Designing a minibinder against lysozyme

The target is a lysozyme, a type of enzyme that cleaves bacterial cell walls. Its site is largely helical, mixing hydrophobic side chains with lysines. Structures and outcomes here are computed, with effects on binding predicted by scoring modelled interfaces.

Target sequence: MIKESLLAFIIGLEGFSSCAYLDVSQYSNGFGTKAANRWECISKTEAKSRMVKHLQEDSKHVLSLHPHATQNEHDALVSFCYNAGREGCAKTVKLVAQGKKDAAAWVMKNKINKGTKAEAGHRKRRTLEIALLNKKEEKKNFTCIYQEYS

Starting binder, 91 residues: NLYGMSLEERIFFIFALADFVLDAAEDDPDSYEEFLEFFLDTSARAFEGFGDDDDDDDDDDDEDDEEVKKYIKKMYKELKKKFKKIKKKKQ

Backbone model:
């Protein structure tokens, strides 16, 4: 199941574009899903539907290779697969399943479309995804403060 | 709002996002400005929900939106304080 926090994470990474734009190797719109053609424009409601469907497929892919993923591992790998593609992320998912997070992070750092206009954005995204991958059980700095206020 | 998140869920998300950003900045202090920017951008999108192409002009979320803004401002101030501490430790 796709948690609302993962949706917000993806929205923060992808941003929104109603109309299609050239995204490295394909035309994309919405929250970073494939556009039907270079002229397509879609609503945020439709963009959410496409994003959720794609994330559900990515989640199935991640869990097929790493059935015992923690929530943080699952969400980090799903975000990576969403951006890098299921074929492009499979090695990383398997490495995490083997407990080899340092090797997985190294692979992720090299999936940045080096030499293209997308490189800088991909580097920032990988930094955030690796941080999520390595995040231990939730530290309760601000979440503890919320509970005290309520 | 983010796809049907209640007021309580949105506020909890803002606090959880702040925890995530702080943890990321501790692991990579040189990127703290990028993490702070990510917090603001993600929080703003969570606050906006999907209103840009909203077919329904229902205003019954106005009080909830003000509450979410309050917590975003509070968390932003706390993050800046903690990032100043992280920068000092880097010295």

Each variant is built on and compared with the incumbent, the best design so far. Substituted residues are the binder's; the residues they contact are the target's.

Variant 1. The first helix takes leucine in place of Ile11 and isoleucine in place of Phe20, neither of which has dependable contacts because the starting design docks uncertainly. The variant is far superior by the score and becomes the incumbent. Leu11 rests on Tyr146, and Ile20 on Leu128 and Leu132. Both plausibly fit hydrophobic patches, though their contributions cannot be separated.

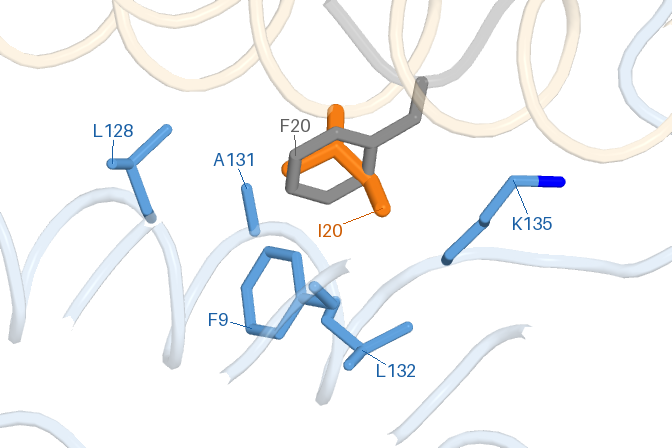
Isoleucine (orange) in place of Phe20 (gray), with target residues including Leu128 and Leu132 (blue). Only one of the repeated predictions is pictured each time, with dashes for its possible hydrogen bonds; the description keeps to bonds found in a majority of the models.

Variant 2. Isoleucine goes in place of first-helix Phe13, which touches Ser5, Ala8 and Phe9, and leucine in place of second-helix Phe38, which covers Phe9, Gly12, Leu13 and Leu128. By the score, this is far inferior. Ile13 loses Phe9, Leu38 keeps only Leu128, and binder Asp27 loses its salt bridge with Lys109. The smaller side chains probably underfill this surface.

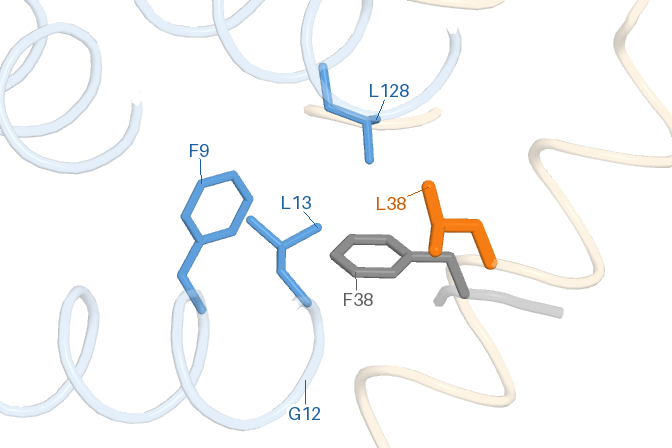
Leucine in place of Phe38, with target Phe9, Gly12, Leu13 and Leu128.

Variant 3. The third helix takes glutamine in place of Lys70, which grazes Tyr149, and alanine in place of Met75, which lies against Phe142 and Ile145. The score is about level, so the incumbent stays. Gln70 has no lasting contact and Ala75 keeps only Phe142. A new hydrogen bond from binder Asp19 to the Phe142 backbone may compensate.

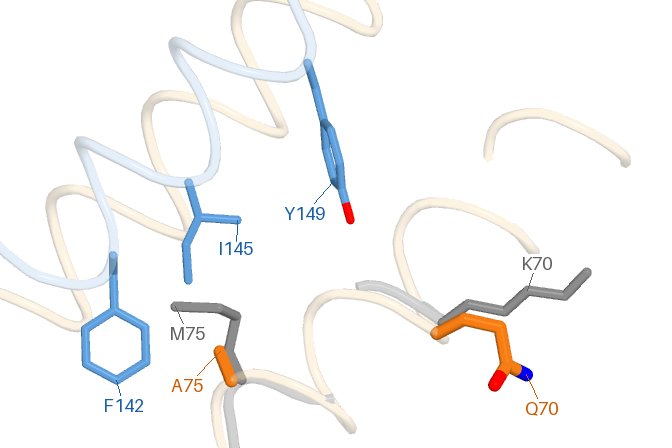
Alanine in place of Met75 and glutamine in place of Lys70, with target Phe142, Ile145 and Tyr149.

Variant 4. Leucine stands in place of first-helix Ala24, which sits against Thr127, and asparagine in place of loop residue Ser31, which brushes Lys124. The pair proves far inferior, and no reliable docking remains. Leucine may be too bulky here, although the loop substitution could also be responsible.

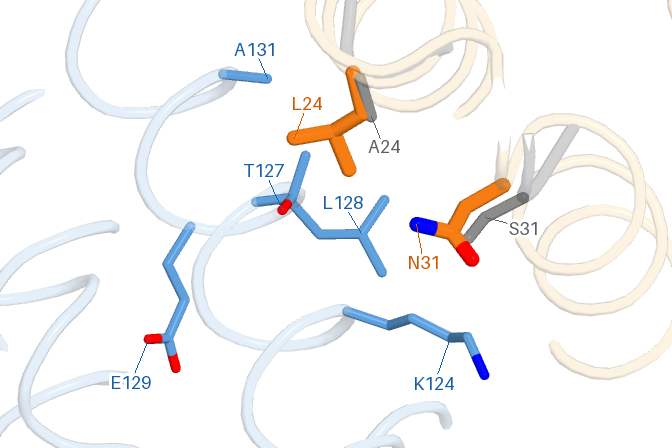
Leucine in place of Ala24 and asparagine in place of Ser31, overlaid on the earlier pose near target Lys124 and Thr127.

Variant 5. This has methionine in place of loop residue Leu2, whose backbone hydrogen-bonds to Lys48, and phenylalanine in place of first-helix Leu17, which contacts Phe9. It scores as far inferior. Both contacts survive, but binder Phe38 loses Phe9 and the Asp27 salt bridge disappears. The added ring perhaps crowds its neighbours; the local contacts leave the drop unexplained.

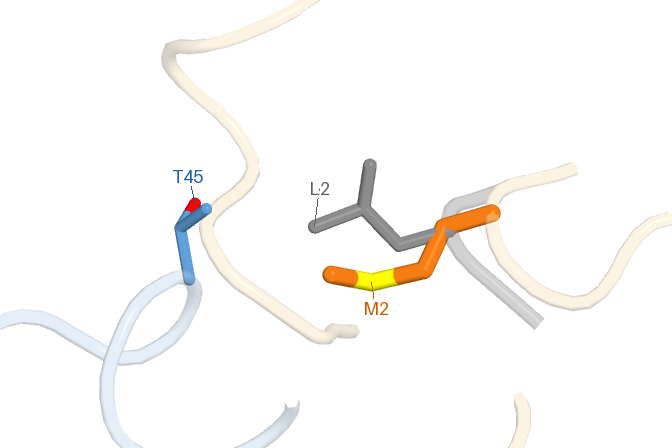
Methionine in place of Leu2, with target Thr45.

Variant 6. Tyrosine goes in place of Ile20, which lies on Leu128 and Leu132, and glutamate in place of third-helix Leu79, which touches Phe142. The result is far inferior, with no dependable binding arrangement. Either a large polar ring or a charge could disrupt these hydrophobic contacts.

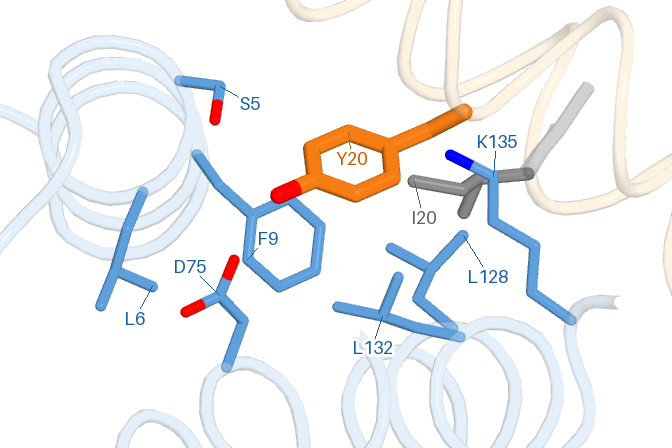
Tyrosine in place of Ile20, with target residues including Phe9, Leu128 and Leu132.

Variant 7. The second helix takes leucine in place of Phe35, which spans Lys124, Thr127 and Leu128, and glutamine in place of Arg45, which skims Ile11 and Gly15. The score marks it far inferior. Neither new residue holds a contact, the binder shifts, and the Asp27 salt bridge breaks. Losing the broad ring is the likelier cause, since the arginine contributes little contact.

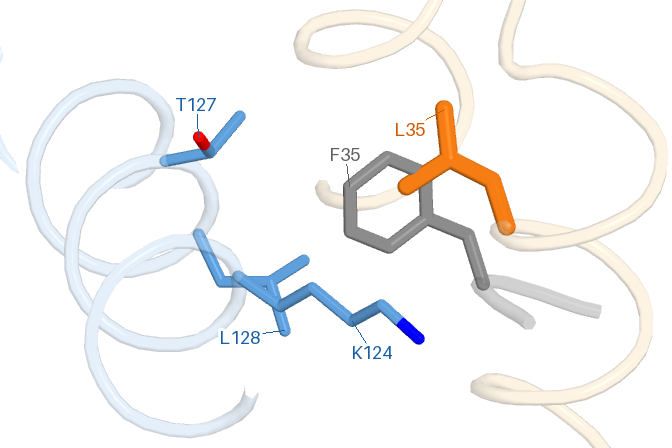
Leucine in place of Phe35, with target Lys124, Thr127 and Leu128.

Variant 8. Glutamate comes in place of first-helix Phe12, which has no stable contact, and leucine in place of loop residue Phe50, which touches Ile11, Phe31 and Lys44. Superior by the score, this becomes the incumbent. Glu12 just reaches Lys140 and Ile145, while Leu50 contacts Phe31, Lys44 and Lys48 and forms a backbone hydrogen bond to Lys44. The loop may settle more closely, and an acid may suit the nearby lysine.

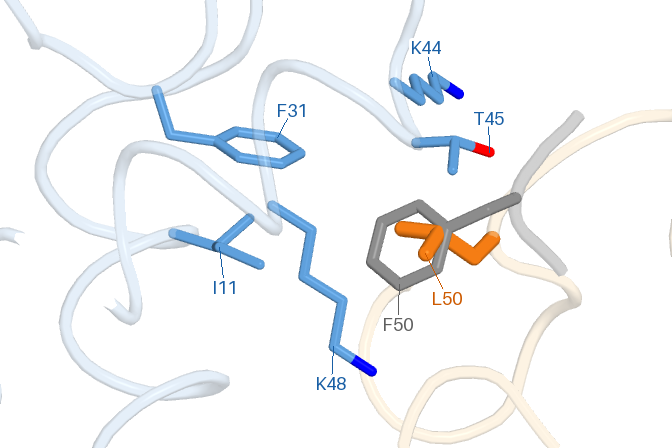
Leucine in place of Phe50, with target residues including Phe31, Lys44 and Lys48.

Variant 9. Glutamate goes in place of first-helix Asp27, which pairs with Lys109 and touches Thr127, and glutamine in place of Arg45, now hydrogen-bonded to the Ile11 backbone. The score is essentially unchanged and the incumbent remains. Glu27 preserves both contacts, whereas Gln45 only grazes Ile11 and Gly12. Either acid apparently reaches the lysine, and the arginine's bond seems dispensable.

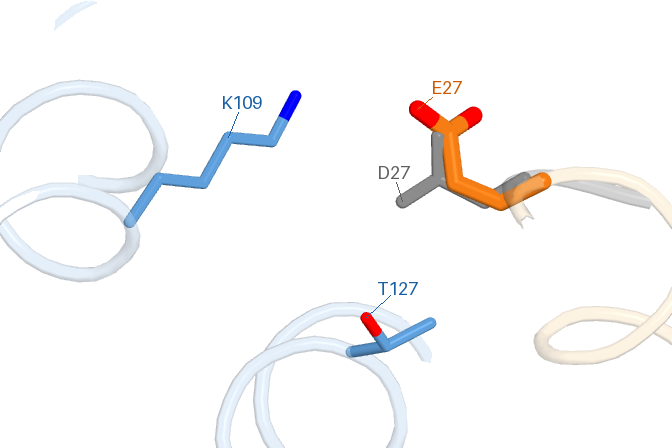
Glutamate in place of Asp27, with target Lys109 and Thr127.

Variant 10. This has methionine in place of first-helix Phe15, which lacks a consistent contact, and alanine in place of third-helix Lys74, which brushes Tyr149. It is superior by the score and takes over as incumbent. Met15 nestles against Phe142 and Tyr146, while Ala74 lightly touches Ile145 and Tyr149. Binder Glu12 gains a hydrogen bond to Tyr146, and binder Ala18 meets Phe142. Together, the flexible methionine and small alanine may let these aromatics approach more closely.

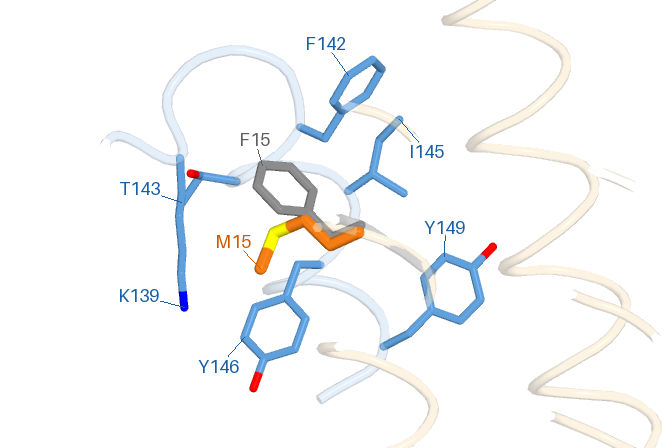
Methionine in place of Phe15, with target residues including Phe142 and Tyr146.

Variant 11. Serine stands in place of Ala24, now against Thr127 and Leu128, and alanine in place of Arg45, which skims Ile11, Gly12 and Gly15. The outcome is inferior. Ser24 hydrogen-bonds to the Thr127 backbone but loses Leu128, Ala45 holds no contact, and binder Leu11 and Glu12 leave Tyr146. The new bond apparently cannot offset these losses.

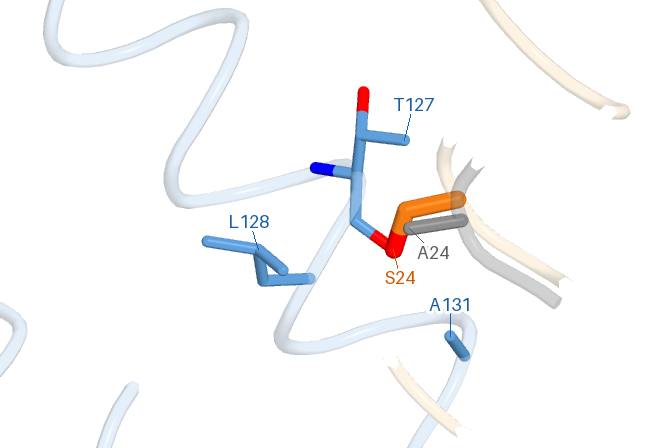
Serine in place of Ala24, with target Thr127, Leu128 and Ala131.

Variant 12. Methionine goes in place of Phe38, still covering Phe9, Gly12, Leu13 and Leu128, and asparagine in place of the lightly touching Arg45. By the score, the pair is inferior. Asn45 hydrogen-bonds to the Gly12 backbone, but Met38 contacts only Lys124 and Leu128. A flexible chain probably cannot reproduce the ring's coverage.

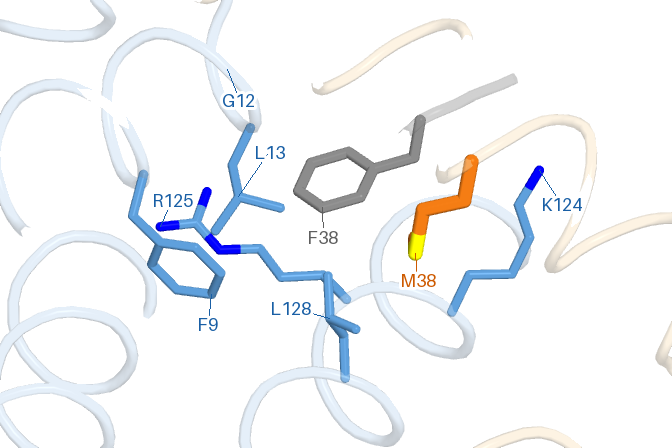
Methionine in place of Phe38, with target residues including Phe9, Lys124 and Leu128.

Variant 13. Methionine in place of Phe38, with the same four contacts at stake, accompanies valine in place of third-helix Glu67, which grazes Tyr149. This scores as inferior. Val67 sits more firmly on Tyr149, but Met38 again abandons Phe9, Gly12 and Leu13, which likely outweighs the gain.

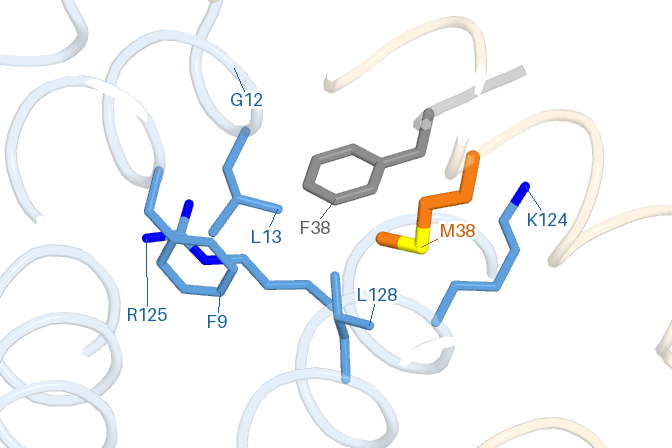
Methionine in place of Phe38, with target residues including Gly12, Leu13 and Leu128.

Variant 14. Glutamate in place of first-helix Asp19, which hydrogen-bonds to Asn141 and touches Phe142, joins methionine in place of Phe38, the ring over Phe9. The variant is inferior. Glu19 adds Lys139 and a bond to the Asn141 backbone, while Met38 repeats its losses. Three inferior variants share this methionine, implicating it, though it is never tested alone.

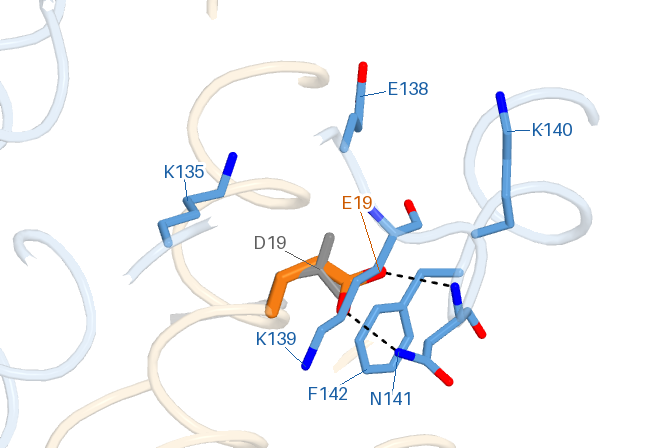
Glutamate in place of Asp19, with target residues including Lys139, Asn141 and Phe142.

Variant 15. The second helix takes glutamine in place of Glu34, which lies against Lys124, and asparagine in place of Arg45, which skims Ile11, Gly12 and Gly15. The score rates it inferior. Gln34 only brushes Lys124, Asn45 keeps no contact, and binder Glu12 loses Tyr146. Removing an acid beside a lysine may weaken the predicted attraction.

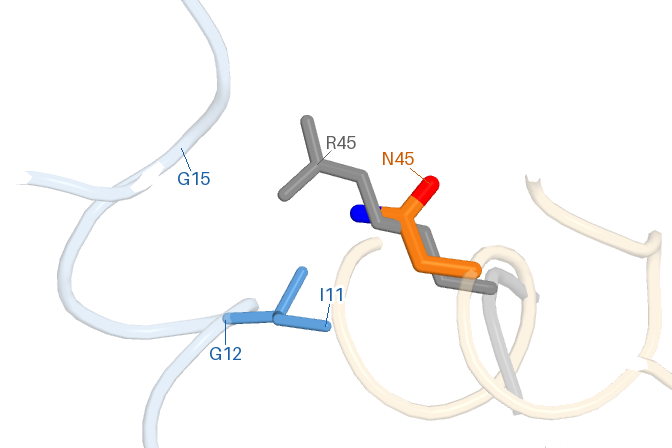
Asparagine in place of Arg45, with target Ile11, Gly12 and Gly15.

The best design is variant 10, which carries Leu11, Glu12, Met15, Ile20, Leu50 and Ala74. It is far superior to the start by the score, with a confidently predicted interface.

Final sequence: NLYGMSLEERLEFIMALADIVLDAAEDDPDSYEEFLEFFLDTSARAFEGLGDDDDDDDDDDDEDDEEVKKYIKAMYKELKKKFKKIKKKKQ

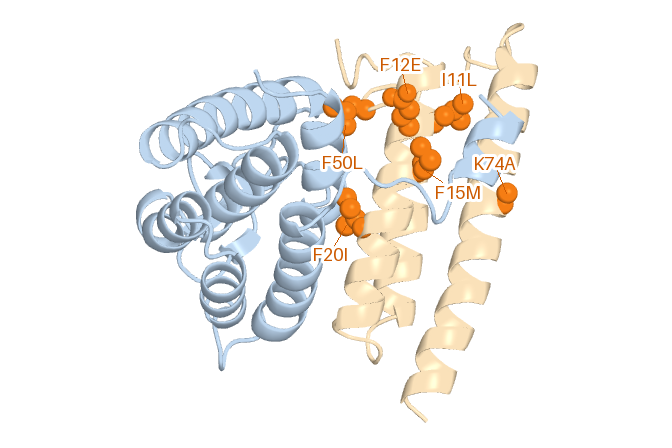
The final complex, with the target pale blue, the binder pale orange and side chains differing from the start as orange spheres.

The predictions favor hydrophobic coverage of two target regions, although paired substitutions leave individual roles inferred. Around target Phe9 and Leu128, they favor binder phenylalanines at 13, 35 and 38, aliphatic side chains at 17 and 20, and a small alanine at 24. Around target Phe142 and Tyr146, they favor binder Leu11, Met15 and Leu79, with Glu12 supplying a hydrogen bond. At the edges, they favor acids at binder positions 27 and 34, facing target Lys109 and Lys124, and leucine at 50 against target Phe31. They disfavor replacing those three phenylalanines with aliphatic residues, adding bulk at 17, 20 or 24, putting a charge at 79, and trading hydrophobic coverage for extra hydrogen bonds.